# Reshaping a nanobody against an MmcQ/YjbR family protein

The surface this nanobody covers lies on a bacterial MmcQ/YjbR family DNA-binding protein. It takes in the first helix, a strand and nearby loops, mixing greasy side chains with charged and polar ones.

Target sequence: MDLETIRDFALSFKESSEGFPFDSDTLVFKVAGKMFLLVSLEYNPIKMSLKHLPEKGLDYREQYSSVEGAYHMNKTHWSSVVLDGSIDWETLRSWIQDSHDLVVSSLPKYKQKELRGDA

Starting nanobody: EVQLVESGGGLVQPGGSLRLSCAASGFTINSIVMSWVRQAPGKGLEWVSYILVRFGLTNYADSVKGRFTISRDNSKNTLYLQMNSLRAEDTASYYCARGYPESRSPYVWGQGTLVTVSS

A model of the two together, with the target as the first chain:
Amino acid sequence: MDLETIRDFALSFKESSEGFPFDSDTLVFKVAGKMFLLVSLEYNPIKMSLKHLPEKGLDYREQYSSVEGAYHMNKTHWSSVVLDGSIDWETLRSWIQDSHDLVVSSLPKYKQKELRGDA
Amino acid sequence: EVQLVESGGGLVQPGGSLRLSCAASGFTINSIVMSWVRQAPGKGLEWVSYILVRFGLTNYADSVKGRFTISRDNSKNTLYLQMNSLRAEDTASYYCARGYPESRSPYVWGQGTLVTVSS
């Protein structure tokens, strides 16, 4: 698994950014100032945390042993994924997309239209 | 003992170039976020650039994008900042740091090296 691939995809979203708002070991991606993906760089393999609907999180954790509830986040809506190669990139990419879209859906309607290219 | 020693500062004319070095001892930079920050006379600290050393991934403040390049040589445990097209506003003491300045992680930084851009 390649951090550059994850980073490039996360930054491809309109108004996305990266930073270290908590510590120097956690790379955080935001859209319009709200977090949608966190990457814990101190682990090998690295872990990433992403947002999901509650039922999706239960499904991910049931289906994949590499997925668990996020420790310092709301476990109902956030899960951590160990990037050990057990989950393919297309699946991970779709989960990142869903996390981004879920976060965007919580923004004011005018901002949602702007970010989706409808503006 | 963890130490960072900056060098390469000096007096340079506008449009000129300098290369700063940061020699690290007491730790290996390979698995760390390393940064350059600067402080102009009488001003606060300004983040300049960071590198995710393990991954070779970089980022820059808008004020220096396209002019400054952060790099490292893991075999020498050394961080670099190539500064091109220097401007008077780049005049500052430059510090290398272990970590990212606005995170909550402990930081180690050196004594700095002065860059003066003046005709």

All structures and binding effects here are computed rather than measured, and may be mistaken. Numbering runs sequentially along each chain, without an antibody scheme. Residues are the binder's unless assigned to the target, and each variant is compared with the parent sequence, the best design so far.

## L52I and R104K

Problem: L52 in CDR2 rests against target F20 and L41, and R104 in CDR3 hydrogen-bonds to the backbone of target F22. With L52I and R104K, is predicted binding tighter or looser?

Solution: Tighter in the model, so this becomes the parent sequence. I52 keeps the same greasy partners and K104 bonds to target F22 backbone to backbone, while F55 leaves target L41. Isoleucine may fit better, but neither change is tested alone.

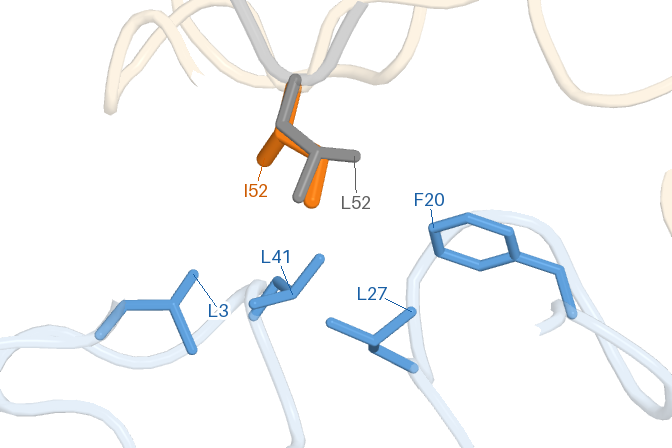
L52I beside target L3, F20, L27 and L41, with the old side chain gray, the new one orange and target residues blue. In every panel, a dashed line is a polar contact in that particular model; the discussion ignores those that don't recur across predictions.

## Y50K and S103Y

Problem: Y50 in CDR2 hydrogen-bonds to target E18 and leans on target F20. S103 in CDR3 meets target D23 and bonds to the backbone of target S24. If we make Y50K and S103Y, do we lose predicted affinity?

Solution: Yes, predicted affinity falls sharply, and no reliable complex emerges. Lysine could pair with glutamate, but probably cannot replace the ring's packing. Tyrosine may also crowd position 103.

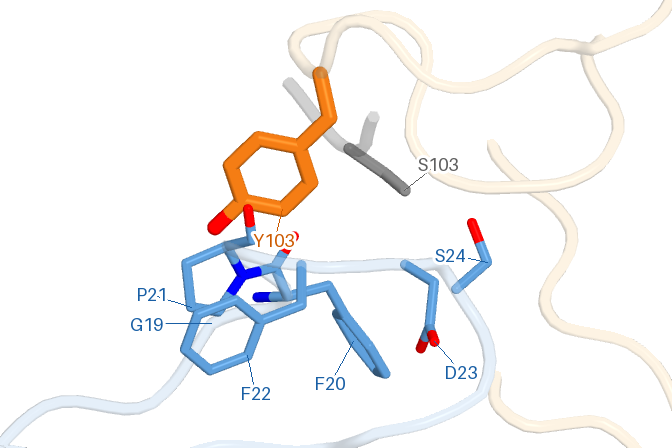
S103Y laid onto the parent's pose, beside the target stretch from G19 to S24.

## N59Q and G99R

Problem: N59 in CDR2 hydrogen-bonds to target E18, and G99 in CDR3 just grazes target S24. Are N59Q and G99R a predicted upgrade for binding?

Solution: No, they are a large predicted downgrade, leaving the binder's placement uncertain. Glutamine's extra length may misplace the amide, and arginine may not fit where glycine sits.

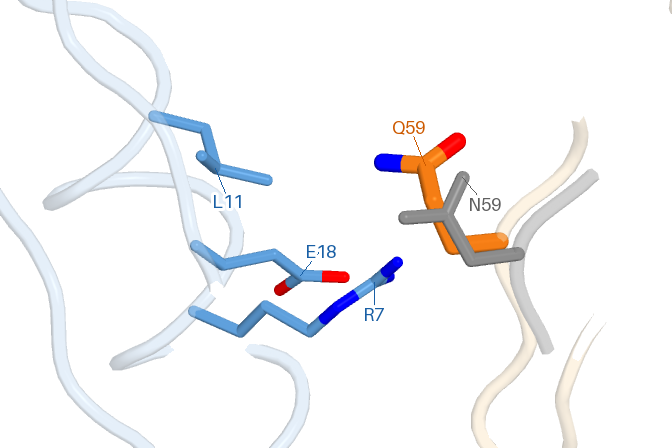
N59Q near target R7, L11 and E18.

## I52L, G99A and K104F

Problem: I52 contacts target F20 and L41, G99 skims target S24, and K104 bonds to the backbone of target F22. Do I52L, G99A and K104F weaken or strengthen the modelled association?

Solution: They weaken it in the model, and the binder shifts. L52 meets target F20 and L27, F104 lies across target E18, G19 and F20, and A99 has no lasting contact. Y50 trades packing with target F20 for E18. R54 leaves the backbone of target L41 and Y43 for a hydrogen bond to target S24 and a salt bridge to D25. The new contacts apparently fail to repay those lost.

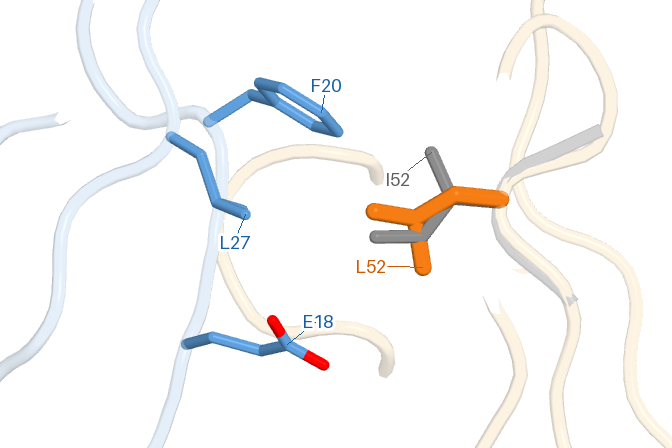
I52L near target E18, F20 and L27, with the old binder laid onto the new pose.

## Y50G and N59Y

Problem: Y50 and N59 both hydrogen-bond to target E18, and Y50 also touches target F20. Would Y50G and N59Y be expected to hurt how the binder sticks?

Solution: Yes, they are predicted to hurt badly, with no dependable docking. Both bonding groups are replaced, and a tyrosine at 59 seemingly cannot stand in for the one at 50.

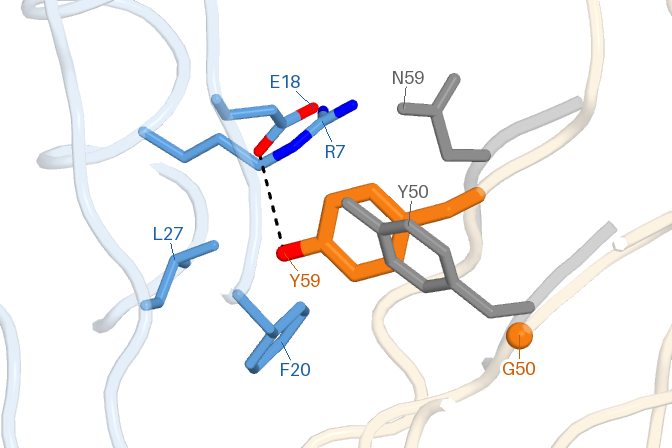
N59Y and Y50G near target R7, E18, F20 and L27.

## Y50S and G99A

Problem: Y50 reaches target E18 and F20, while G99 brushes target S24. With Y50S and G99A, is binding computed to be tighter or looser?

Solution: Looser, the model says. S50 makes no lasting contact, probably because its hydroxyl sits on too short a side chain. A99 and the backbone of V33 engage target S24, and I52 gains target L3, but Y100, S103 and K104 lose contacts along the target's F22 to S24 loop.

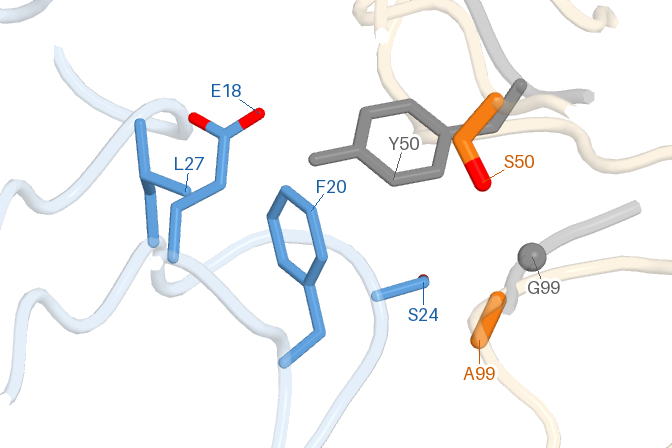
Y50S and G99A near target E18, F20, S24 and L27.

## Y100Q, P101G and Y107W

Problem: In CDR3, Y100 lies against target F20 and bonds through its backbone to target S24, while P101 and Y107 make no regular contact. Do Y100Q, P101G and Y107W cost predicted affinity?

Solution: Yes, predicted affinity falls. Q100 keeps the old contacts, G101 grazes target F20, and W107 stays clear. N59 gains packing with target E18, but F55, S103 and K104 lose contacts with target I46, D23 and F22, respectively. Altered loop shape is one possible cause.

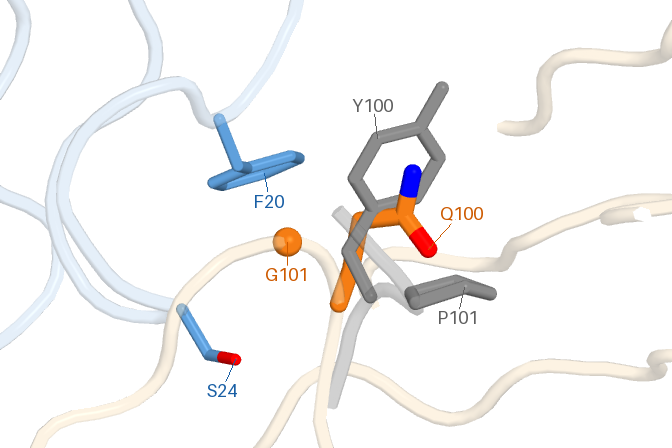
Y100Q and P101G beside target F20 and S24.

## L57R and G99S

Problem: L57 in CDR2 nestles against L3, E4 and R7 of the target helix, and G99 lightly touches target S24. Are L57R and G99S an upgrade for modelled binding?

Solution: No, they are a steep predicted downgrade, without a trustworthy binding position. Arginine brings positive charge near target R7 and may suit greasy L3 poorly. Serine could also disturb position 99.

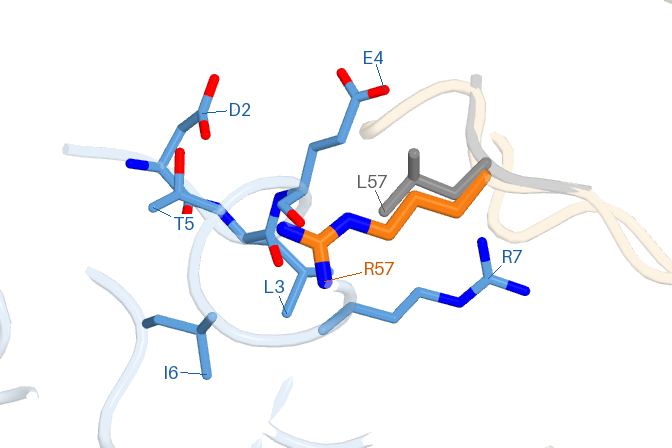
L57R laid onto the parent's pose, beside the target stretch from D2 to R7.

## Y50H and F55T

Problem: Y50 contacts target E18 and F20, and F55 in CDR2 covers target L3 and I46. Do Y50H and F55T weaken or strengthen the predicted association?

Solution: They weaken it greatly in the model, which cannot settle on a complex. Histidine may fall short of the glutamate, and threonine offers far less hydrophobic surface than phenylalanine.

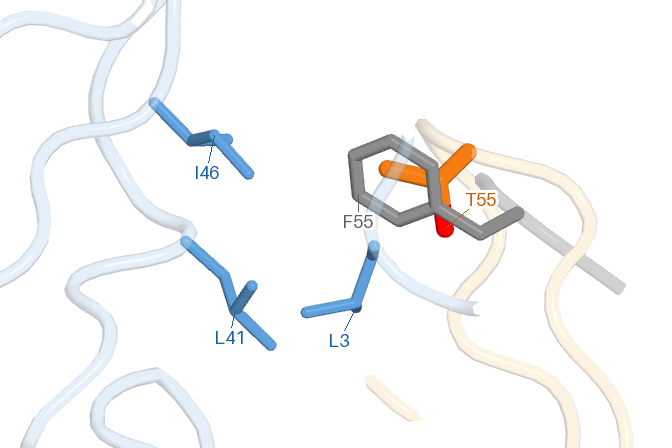
F55T near target L3, L41 and I46.

## P101L and P106G

Problem: Neither P101 nor P106 in CDR3 touches the target consistently. Would P101L and P106G hurt predicted binding?

Solution: No, they are predicted to help, and this becomes the parent sequence. Neither new residue contacts the target, and K104 loses its backbone bond to target F22, so contacts do not explain the gain. Removing the prolines may let the loop settle differently.

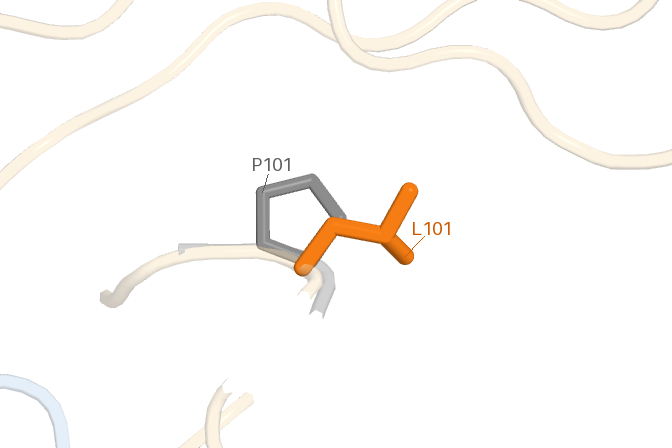
P101L, with no target residue close enough to be drawn.

## F55K and S103R

Problem: F55 sits against target L3 and I46, while S103 now has no stable contact. With F55K and S103R, should we expect tighter or looser binding?

Solution: Much looser, by prediction, with no credible docking. A charged lysine probably suits this greasy patch poorly, though arginine at 103 may contribute.

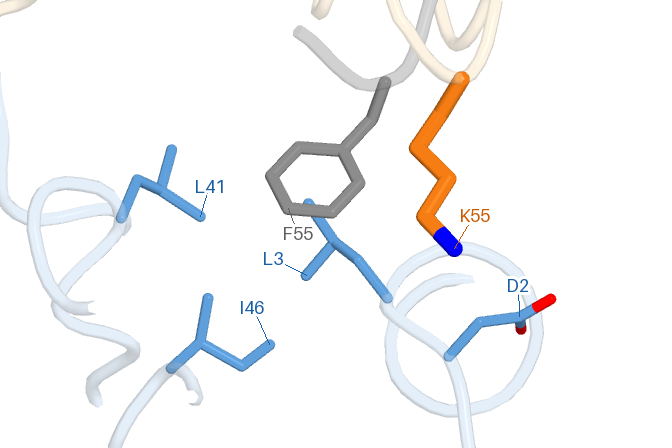
F55K near target D2, L3, L41 and I46.

## T28N and Y100Q

Problem: T28 in CDR1 stays off the target, while Y100 touches target F20 and bonds through its backbone to target S24. If we make T28N and Y100Q, do we lose predicted affinity?

Solution: No, predicted affinity stays about level, and the parent sequence stands. N28 remains clear, Q100 keeps both contacts, and E102 gains a hydrogen bond to the backbone of target F20. The ring at 100 appears dispensable.

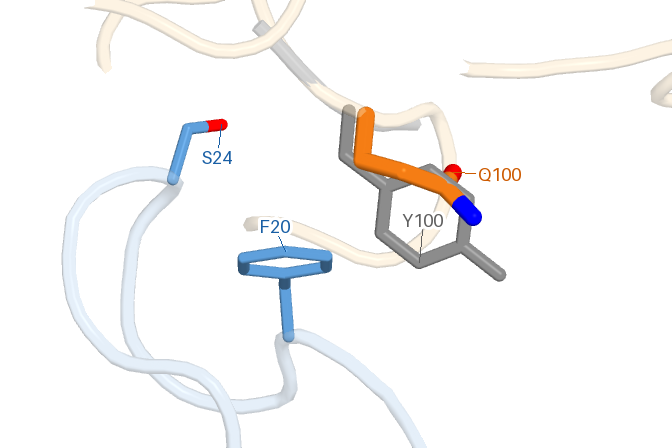
Y100Q beside target F20 and S24.

## R54Y and Y100F

Problem: R54 in CDR2 hydrogen-bonds to the backbone of target L41 and Y43, and both bonds to and rests on target N44. Y100 meets target F20 and S24. Are R54Y and Y100F a predicted upgrade?

Solution: No, they are a major predicted downgrade, and the docking becomes unreliable. Since position 100 tolerates glutamine, the likelier cause is losing arginine's fan of hydrogen-bond donors.

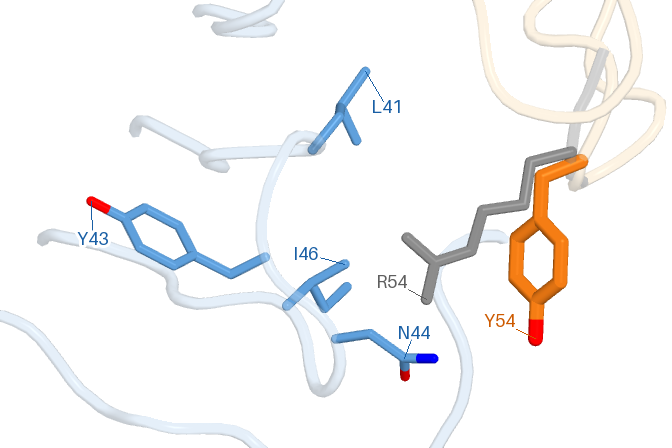
R54Y laid onto the parent's pose, near target L41, Y43, N44 and I46.

## R54K and S103R

Problem: R54 grips the target loop at L41, Y43 and N44, and S103 lacks a regular partner. Do R54K and S103R weaken or strengthen the computed association?

Solution: They weaken it in the model. K54 holds no lasting contact, and R103 only skims target P21, F22 and D23. Positive charge alone seems insufficient at 54, where arginine's flat guanidinium can reach several acceptors at once.

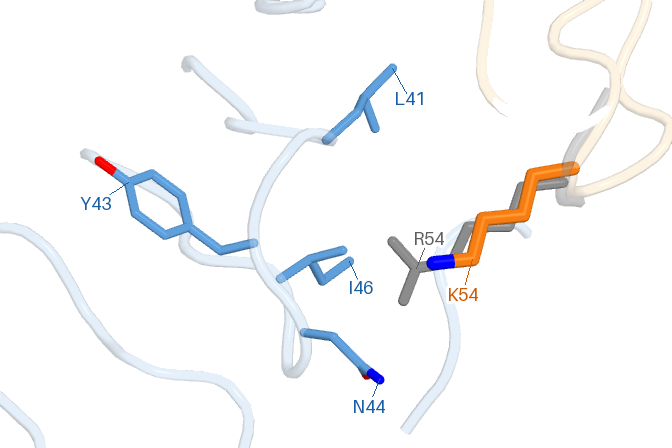
R54K near target L41, Y43, N44 and I46.

## R54G and Y100R

Problem: R54 bonds to target L41, Y43 and N44, and Y100 contacts target F20 and S24. Would R54G and Y100R hurt modelled binding?

Solution: Yes, they are predicted to hurt severely, leaving no convincing complex. Glycine removes the side chain that makes those loop bonds, which may be reason enough. The effect of R100 cannot be separated.

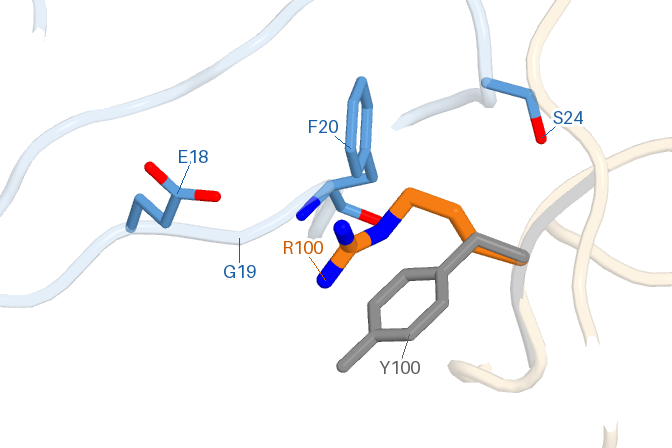
Y100R laid onto the parent's pose, near target E18, G19, F20 and S24.

## I32H, Y100Q and Y107F

Problem: I32 in CDR1 and Y107 make no consistent contact, while Y100 engages target F20 and S24. With I32H, Y100Q and Y107F, is predicted binding tighter or looser?

Solution: Tighter in the model, making this the parent sequence. Q100 keeps its contacts, and H32 and F107 stay clear. E102 now touches target G19 and bonds to the backbone of target F20, and K104 regains its bond to target F22. CDR3 may be better seated, but no single change can take the credit.

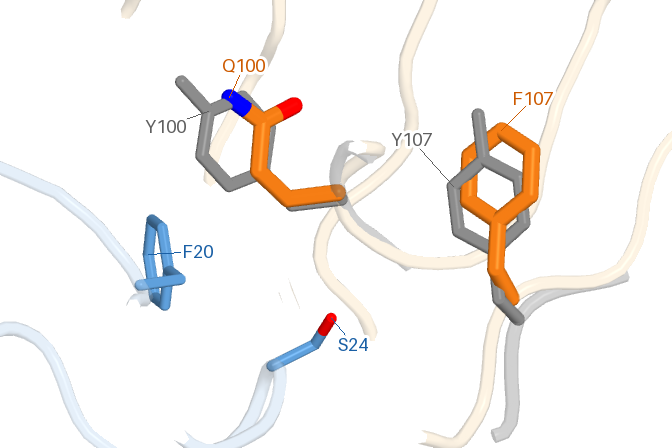
Y100Q and Y107F, with target F20 and S24.

## R54G and S103I

Problem: R54 holds target L41, Y43 and N44. S103 now hydrogen-bonds to the backbone of target F20 and touches target D23. Do R54G and S103I cost predicted affinity?

Solution: Yes, predicted affinity drops steeply, and the model cannot place the binder reliably. The arginine's bonds are removed again, and greasy isoleucine probably suits serine's polar surroundings poorly.

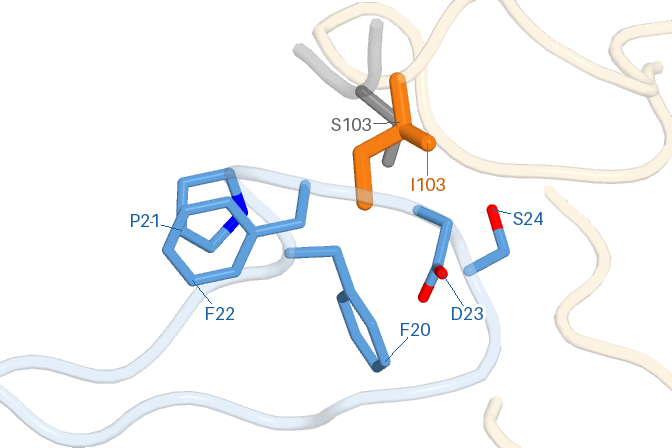
S103I laid onto the parent's pose, beside the target stretch from F20 to S24.

## Y50E and I52L

Problem: Y50 bonds to target E18 and flanks target F20, while I52 touches target F20 and L41. Are Y50E and I52L an upgrade for predicted binding?

Solution: No, they are a large predicted downgrade, with no secure docking. Leucine at 52 is compatible with the starting complex, so suspicion falls on E50, which removes the ring and may repel target E18.

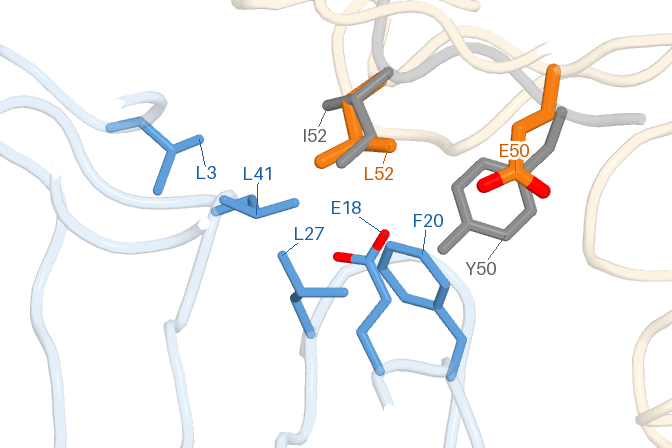
I52L and Y50E near target L3, E18, F20, L27 and L41.

## The resulting design

The best design carries I32H, L52I, Y100Q, P101L, R104K, P106G and Y107F. It is predicted to bind far better than the start, with a confidently modelled interface.

Final sequence: EVQLVESGGGLVQPGGSLRLSCAASGFTINSHVMSWVRQAPGKGLEWVSYIIVRFGLTNYADSVKGRFTISRDNSKNTLYLQMNSLRAEDTASYYCARGQLESKSGFVWGQGTLVTVSS

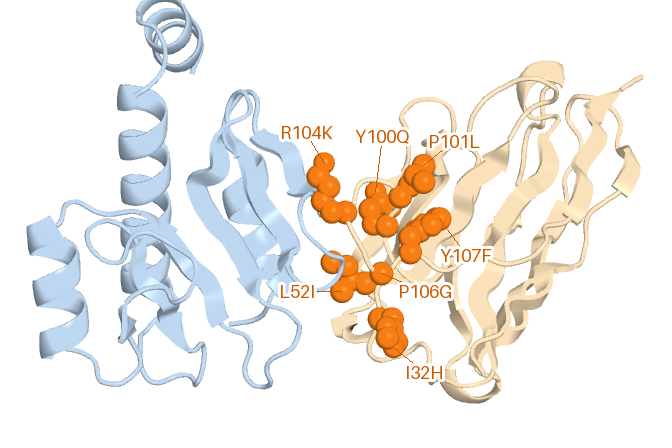
The whole final complex, with the target pale blue, the binder pale orange and side chains that differ from the start as orange spheres.

## What this target wants

The predictions favor hydrophobic cover around target F20, supplied by V33, Y50 and I52, with hydrogen bonds from Y50 and N59 to target E18. They favor greasy F55 and L57 over target L3 and its neighbours, the T58 backbone bonded to target R7, and arginine at 54 for the target's L41 to N44 loop.

In CDR3, they favor glycine at 99 and small, polar serine at 103, with Q100, E102 and K104 lining the target's G19 to S24 stretch. Position 100 accepts tyrosine or glutamine, and changes outside the contact surface are worth exploring.

The predictions argue against replacing Y50 or R54, putting polar or charged groups at 55 or 57, and enlarging 59, 99 or 103. Because every variant combines changes, each preference remains an inference.